# Nanobody design against an Xre/MbcA/ParS-like antitoxin domain

The target was the antitoxin Xre/MbcA/ParS-like toxin-binding domain-containing protein from Paraburkholderia.

Target sequence: MESDRDESRRVSINFRDELLAKDWPDAKRVAESAGIQPGSNPDQYLGHLRSSGAMLGVWSAPERAYRYPDFQFNSYGALRTEVSDLLKLLPSDEEDRGGWRRVFWLYSPHALLNGETPAHVFVIEPQRVLDAARREFGEPNECW

Starting nanobody, numbered sequentially along the chain: EVQLVESGGGLVQAGGSLRLSCVASGIISSKSVMAWYRQPPGNERDWVATITRDDTFYADSVKGRFTVSRDNAKNTLYLQMNSLEPEDTATYYCWDMNNQIWGQGTLVTVSS

This is the structural model for those sequences.
């Protein structure tokens, strides 16, 4: 029914808004952690990292800017090396409407992770998240 | 603990070429985002080039003249610098974004 699809859209909008309220770093804050000097364009620089599959950003329509989900960074702000492995396993950039398809997967409870979110587990046990992503999006095989 | 050590700096005439190396003393992932920066005398440290797992990109001032690459077997990051100009004179630093570590730097002087 049309009302069921309207409710699903409303739930997704609420989830997006909840996630954006987490105050994830913007391009300037991420670039400062990377040592990018004054005068550089942090949005352009991080855009290259996004397109190369090294980093995940989500488009914030209200701010007209990208925000960078915090699961990717350790407590010192350093980028985790496993991020690029994970992003290669998740749905392609062409289908990832401003990063939100990947982020919804990362921040939703997952059965293979005992009901924890991939983002939470990734900080502690990144290989479990990679294995879950392989099962959900990868080719079937015996290696799991 | 990882340490980065740059080498290959020195004096070179304008128009010349030089290759810098950055050797890591510990494990560096081939997926690490690594970069070269340079600090001209009396100035701020400026970004030069970045290498990711699958891509490279460069500051406008060095595009076409500099090439960043890595040799994972040797745990080494390289910067090939061609068509050097006096404005390229600086101390060059290696940076690992994933470990947030800097090397100690290597001085490049380009004479006119």
């Amino acid at each position: 029914m049309e009302s069921d699809r309207d409710e699903s859209r409303r739930v997704s909008i609420n989830f997006r808004d909840e996630l954006l309220a987490k105050d994830w770093p913007d391009a300037k804050r991420v670039a400062e952690s990377a040592g990018i000097q004054p005068g550089s364009n942090p949005d352009q620089y991080l855009g290259h990292l996004r397109s190369s599959g090294a980093m995940l950003g989500v488009w914030s329509a209200p701010e007209r800017a990208y925000r960078y989900p915090d699961f990717q960074f350790n407590s010192y702000g350093a980028l985790r090396t496993e991020v690029s492995d994970l992003l290669k396993l998740l749905p392609s950039d062409e289908e990832d409407r401003g990063g939100w398809r990947r982020v919804f997967w990362l921040y939703s409870p997952h059965a293979l992770l005992n009901g924890e979110t991939p983002a939470h587990v990734f900080v502690i046990e990144p290989q479990r998240v990679l294995d879950a992503a392989r099962r959900e999006f990868g080719e079937p095989n015996e290696c799991w | 603990e990882v340490q980065l050590v740059e080498s290959g700096g020195g004096l070179v005439q304008a128009g010349g070429s030089l290759r810098l190396s950055c050797v890591a003393s510990g494990i560096i992932s081939s997926k690490s985002v690594m970069a070269w920066y340079r600090q001209p005398p009396g100035n701020e440290r400026d970004w030069v080039a970045t290498i990711t797992r699958d891509d490279t990109f460069y500051a406008d001032s060095v595009k076409g003249r500099f090439t960043v690459s890595r040799d994972n077997a040797k745990n080494t990051l390289y910067l090939q610098m061609n068509s050097l100009e006096p404005e390229d004179t600086a101390t060059y630093y290696c940076w690992d974004m994933n470990n947030q570590i800097w090397g100690q730097g290597t001085l490049v002087t380009v004479s006119s």

All structures and outcomes were computed, not measured, with each effect judged by comparing predicted interfaces.

## Step 1: R53Y + F57M

In the binder's CDR2, Arg53 formed a salt bridge with target Asp85 and lay against Lys88, while Phe57 rested on target His48 and Leu49. The predicted call on R53Y + F57M was reduced binding. The variant could not be placed reliably. Losing either the charge or the ring might have been responsible.

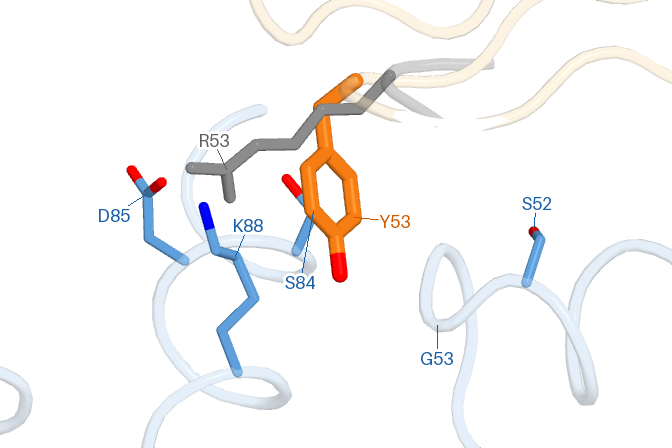
R53Y near target Ser84, Asp85 and Lys88, with the old side chain gray, the new one orange and target residues blue. Throughout, dashed lines are the polar contacts of just the one model drawn; only those that persist from model to model count as bonds in the text.

## Step 2: S32P + N98S

Binder Ser32 in CDR1 grazed target Thr81. Asn98 in CDR3 also touched Thr81 and hydrogen-bonded to the target's Leu79 backbone. S32P + N98S likely made a far poorer binder than the parent sequence, with no dependable binding geometry. Proline may have distorted CDR1, or serine may have been too short to reach Leu79.

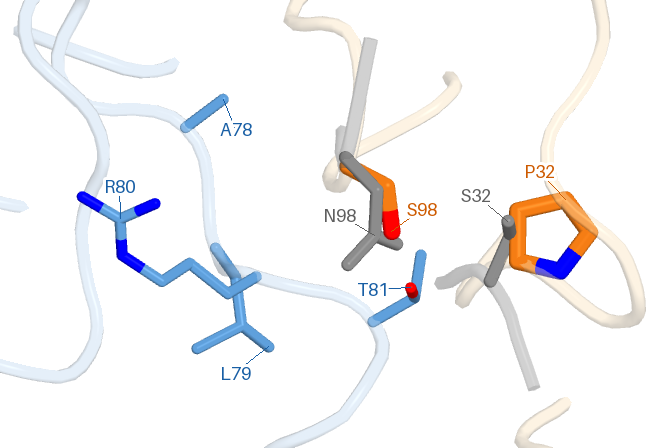
S32P + N98S near target Leu79, Arg80 and Thr81.

## Step 3: T52Y

Binder Thr52 in CDR2 sat against target Ala54. The model estimated that T52Y greatly diminished binding. No convincing complex emerged, perhaps because a large ring could not fit so close to the target.

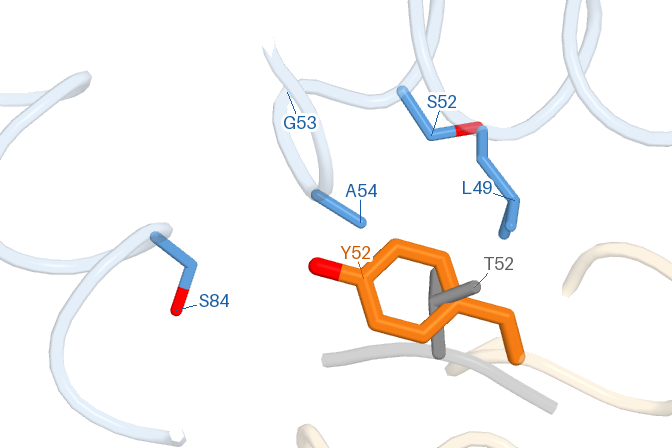
T52Y near target Leu49, Ser52 and Ala54.

## Step 4: F57V

Binder Phe57 covered His48 and Leu49 on a target helix. The F57V variant looked, in prediction, like a much worse binder than the parent sequence. Its placement was uncertain. Valine was hydrophobic too, but probably lacked the ring's reach.

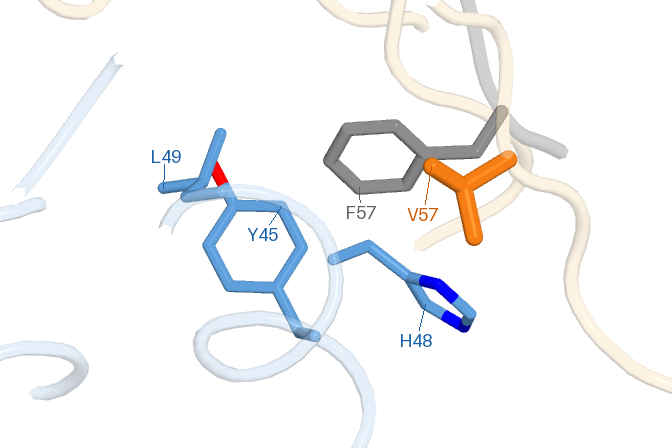
F57V near target Tyr45, His48 and Leu49.

## Step 5: F57Q

This edit put an amide in place of the binder ring that contacted target His48 and Leu49. For predicted binding, F57Q was strongly detrimental, and the docking was again unresolved. A flexible polar chain was presumably a poor substitute for a flat aromatic face.

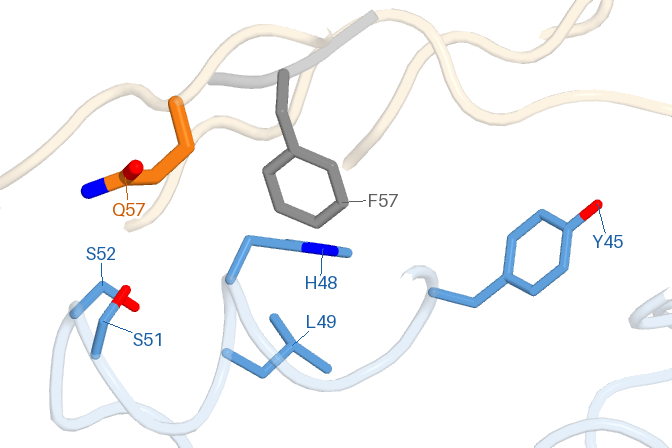
F57Q near target His48, Leu49 and Ser52.

## Step 6: S32H

Binder Ser32 made only marginal contact with target Thr81. With S32H, predicted binding got much better, and this variant became the parent sequence.

His32 itself still only brushed Thr81. Elsewhere, binder Val33 gained contact with target Leu49, and binder Arg53 hydrogen-bonded to target Ser84. Binder Met97 left target Ala34 and formed a backbone-to-backbone hydrogen bond with target Leu79. The benefit therefore seemed indirect, possibly a change in how the loops settled.

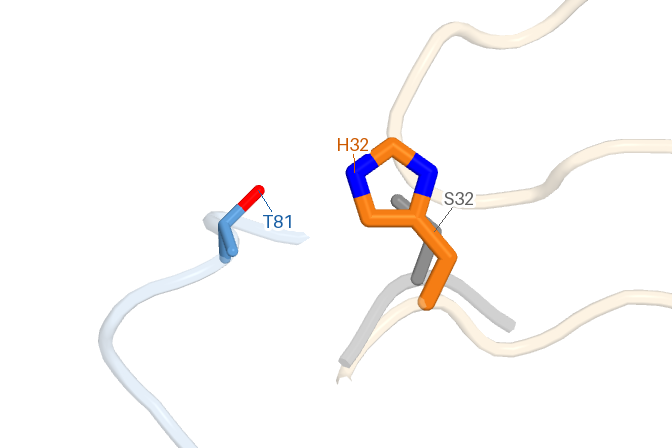
S32H beside target Thr81.

## Step 7: R53I

Binder Arg53 now hydrogen-bonded to target Ser84 and paired with Asp85, while lying against the like-charged Lys88. The prediction for R53I was sharply reduced binding.

Ile53 only skimmed Lys88. Binder Thr52 and Asp55 lost contact with target Ser52, and Met97 lost its backbone bond to target Leu79. Arginine's polar interactions apparently outweighed any repulsion from the lysine.

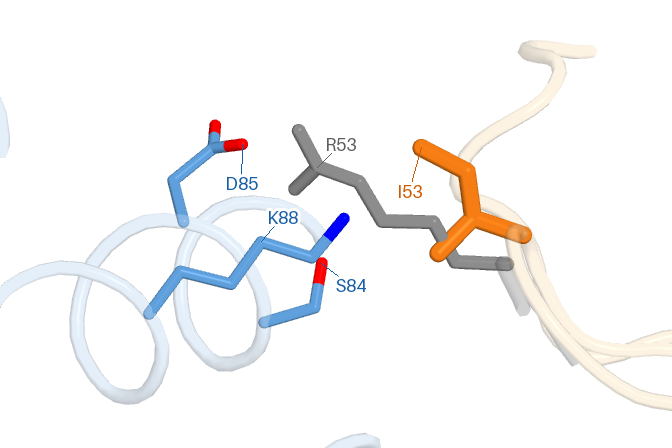
R53I near target Ser84, Asp85 and Lys88.

## Step 8: R53S

Here a small polar residue replaced the binder arginine that engaged target Ser84, Asp85 and Lys88. R53S likely gave a poorer binder than the parent sequence. Ser53 made faint contact with Ser84 and Lys88 and had no salt bridge. The drop was milder than with isoleucine, perhaps because serine suited the polar surroundings better.

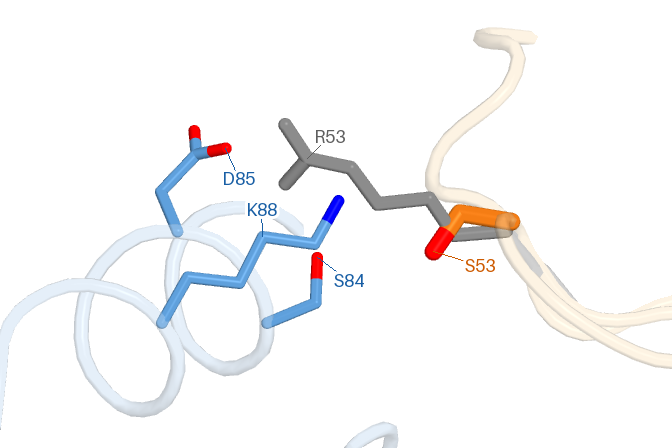
R53S near target Ser84, Asp85 and Lys88.

## Step 9: F57V with His32 present

In this parent sequence, binder Phe57 lay against target His48 and Ser52. The model estimated that F57V severely weakened binding. Val57 kept only His48, and the backbone bond between binder Met97 and target Leu79 disappeared. The loss on both backgrounds suggested that valine was too short here.

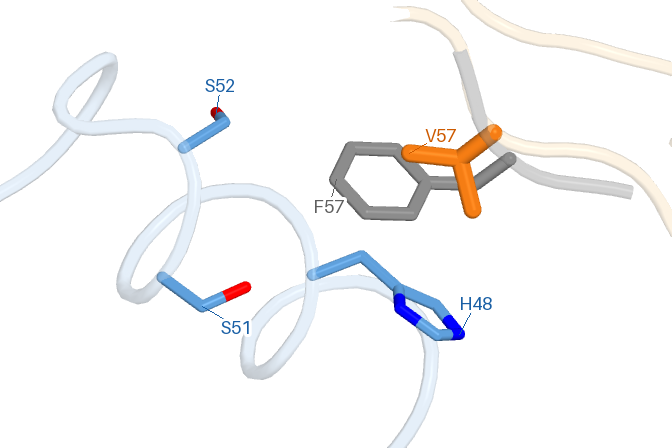
F57V near target His48, Ser51 and Ser52.

## Step 10: F57L

A longer aliphatic residue replaced binder Phe57, which spanned target His48 and Ser52. The modelled F57L variant looked like a worse binder than the parent sequence. Leu57 also retained only His48. It cost less than valine, consistent with size helping and the full ring fitting best.

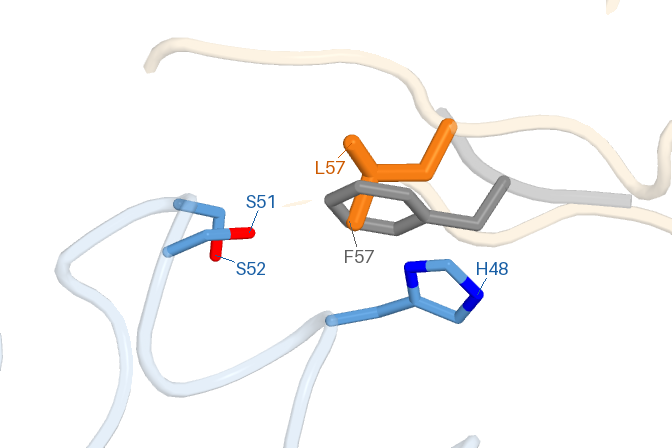
F57L near target His48, Ser51 and Ser52.

## Step 11: D55Y + N98D

Binder Asp55 in CDR2 touched target Ser52, while Asn98 rested against target Leu79 and hydrogen-bonded to its backbone. For predicted binding, D55Y + N98D was highly detrimental, leaving no trustworthy arrangement of the complex. Aspartate could not donate a hydrogen bond as asparagine could, but the bulky tyrosine might equally have been responsible.

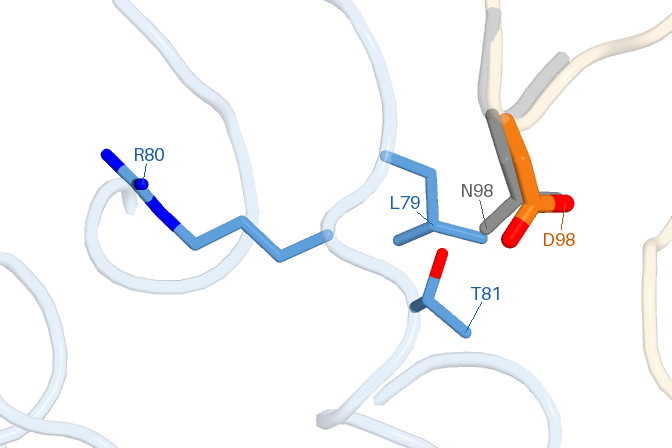
N98D near target Leu79, Arg80 and Thr81, with the variant laid onto the earlier design's pose.

## Step 12: Q100L

Binder Gln100 in CDR3 hydrogen-bonded to the backbones of target Ser33 and Tyr76 and contacted Ala34, Gly77 and Ala78. With Q100L, predicted binding got better, and the edit was carried forward.

Leu100 gave up the hydrogen bonds but nestled against Ala34, Tyr76, Gly77 and Ala78. Covering this largely nonpolar patch was apparently worth more than bonding to its backbone.

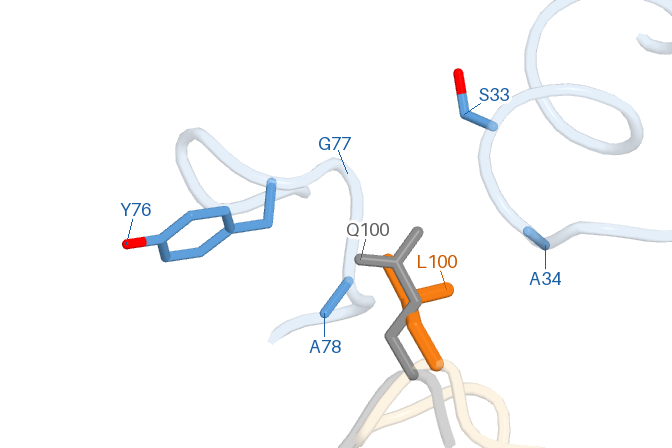
Q100L near target Ser33, Ala34, Tyr76, Gly77 and Ala78.

## Step 13: L100T

Binder Leu100 bridged target Ala34 and the loop from Tyr76 to Ala78. The predicted call on L100T was greatly reduced binding. Thr100 reached only Ala78, so it was probably too short to span the gap as leucine and glutamine had.

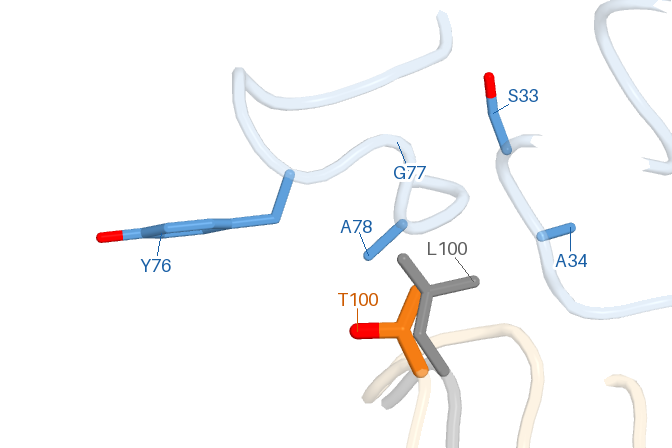
L100T near target Ala34, Tyr76, Gly77 and Ala78.

## Step 14: V33T

Binder Val33 in CDR1 pressed against target Leu49. V33T likely made a much poorer binder than the parent sequence.

Thr33 only grazed target Leu49, Ala54 and Leu79. Binder Thr52 gained a hydrogen bond to target Ser52 and binder Phe57 regained Leu49, but these did not compensate. Since threonine and valine are similar in shape, the likely cost was a hydroxyl in hydrophobic surroundings.

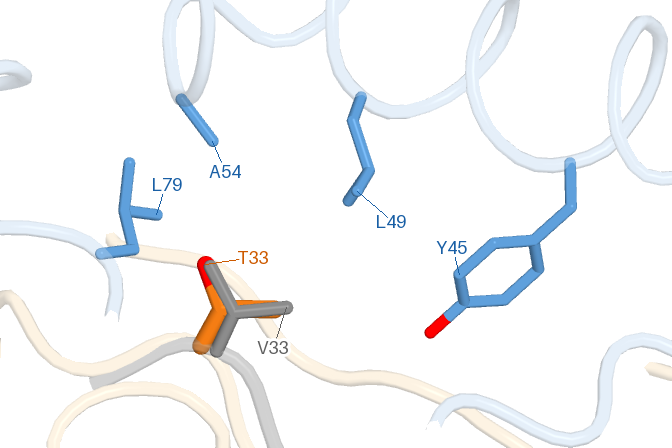
V33T near target Leu49, Ala54 and Leu79.

## Step 15: V33P

Proline replaced the binder valine that contacted target Leu49. The model estimated that V33P drastically diminished binding, and it found no reliable fit. Although nonpolar, proline may have forced the end of CDR1 out of shape.

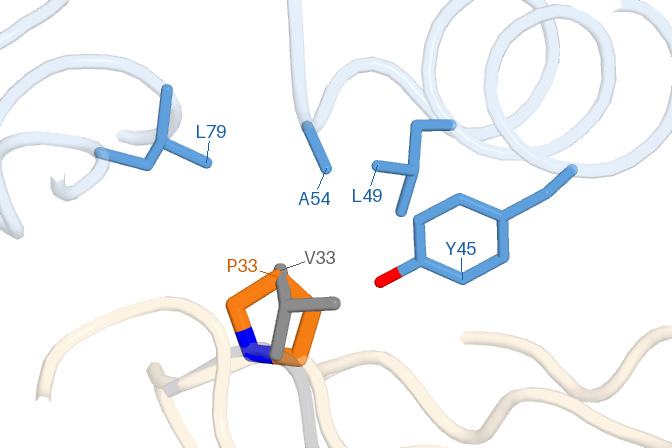
V33P near target Leu49, Ala54 and Leu79.

## Step 16: D55H

Binder Asp55 lay against target Ser52. In prediction, the D55H variant looked like neither a better nor a worse binder than the parent sequence, and it was not kept. His55 preserved the Ser52 contact, suggesting that the negative charge was dispensable.

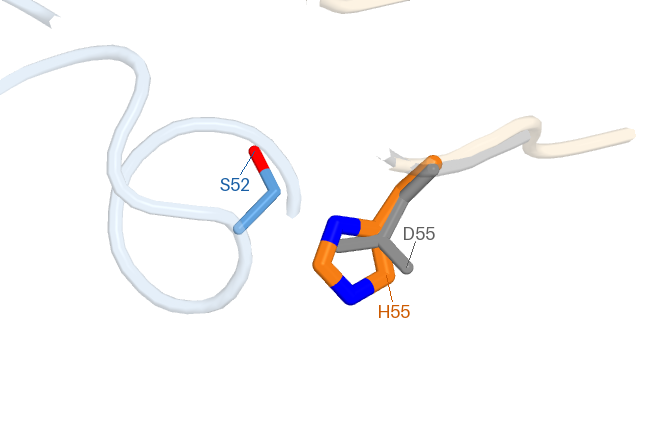
D55H beside target Ser52.

## Step 17: T50I + W95N

Binder Thr50 in CDR2 touched and hydrogen-bonded to target Tyr45. Trp95 in CDR3 contacted target Ala34 and Ile36 and hydrogen-bonded to the Ala34 backbone. For predicted binding, T50I + W95N was beneficial, and both edits were kept.

Ile50 lay against target Tyr45 and His48, whereas Asn95 only brushed Ala34 and Tyr45. Binder Thr52 and Asp55 each gained a hydrogen bond to target Ser52. Better nonpolar contact at position 50 or less bulk at 95 might have let the binder sit closer, but neither edit was tested alone.

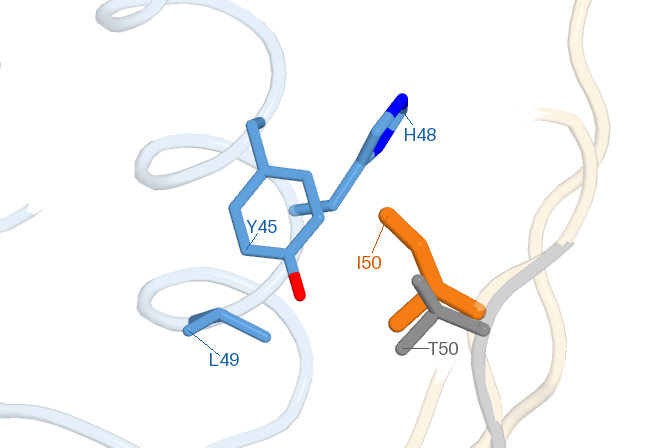
T50I near target Tyr45, His48 and Leu49.

## The final design

The best design carried S32H + T50I + W95N + Q100L. It was predicted to bind far better than the starting nanobody, with a confidently modelled interface.

Final sequence: EVQLVESGGGLVQAGGSLRLSCVASGIISSKHVMAWYRQPPGNERDWVAIITRDDTFYADSVKGRFTVSRDNAKNTLYLQMNSLEPEDTATYYCNDMNNLIWGQGTLVTVSS

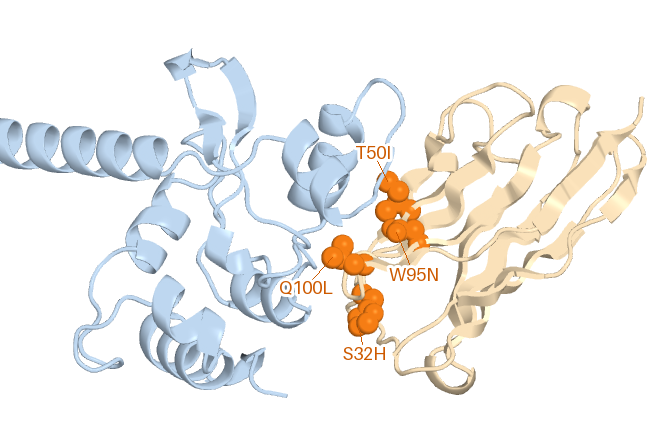
The final complex, with the target pale blue, the binder pale orange and side chains that differ from the start as orange spheres.

## What this target wants from a binder

The predictions favored nonpolar cover for the target's Tyr45, His48, Leu49 and Leu79. Binder Val33 and Phe57 did better than every replacement tried, while Trp47, Ile50 and Met97 completed that cover in the model. At binder position 100, leucine best spanned target Ala34 and the Tyr76 to Ala78 loop.

The target's charged edge favored binder Arg53, which engaged Ser84 and Asp85. Binder Lys31 and Asp54 formed salt bridges with target Asp85 and Lys88, respectively, but were never varied. Binder Asn98 bonded to the target's Leu79 backbone and was changed only alongside other edits. Histidine was favored at binder position 32, apparently indirectly, and was tolerated at 55.

On the binder, the predictions argued against threonine or proline at 33, a bulky ring at 52, uncharged replacements at 53, smaller or polar side chains at 57, and a short polar residue at 100.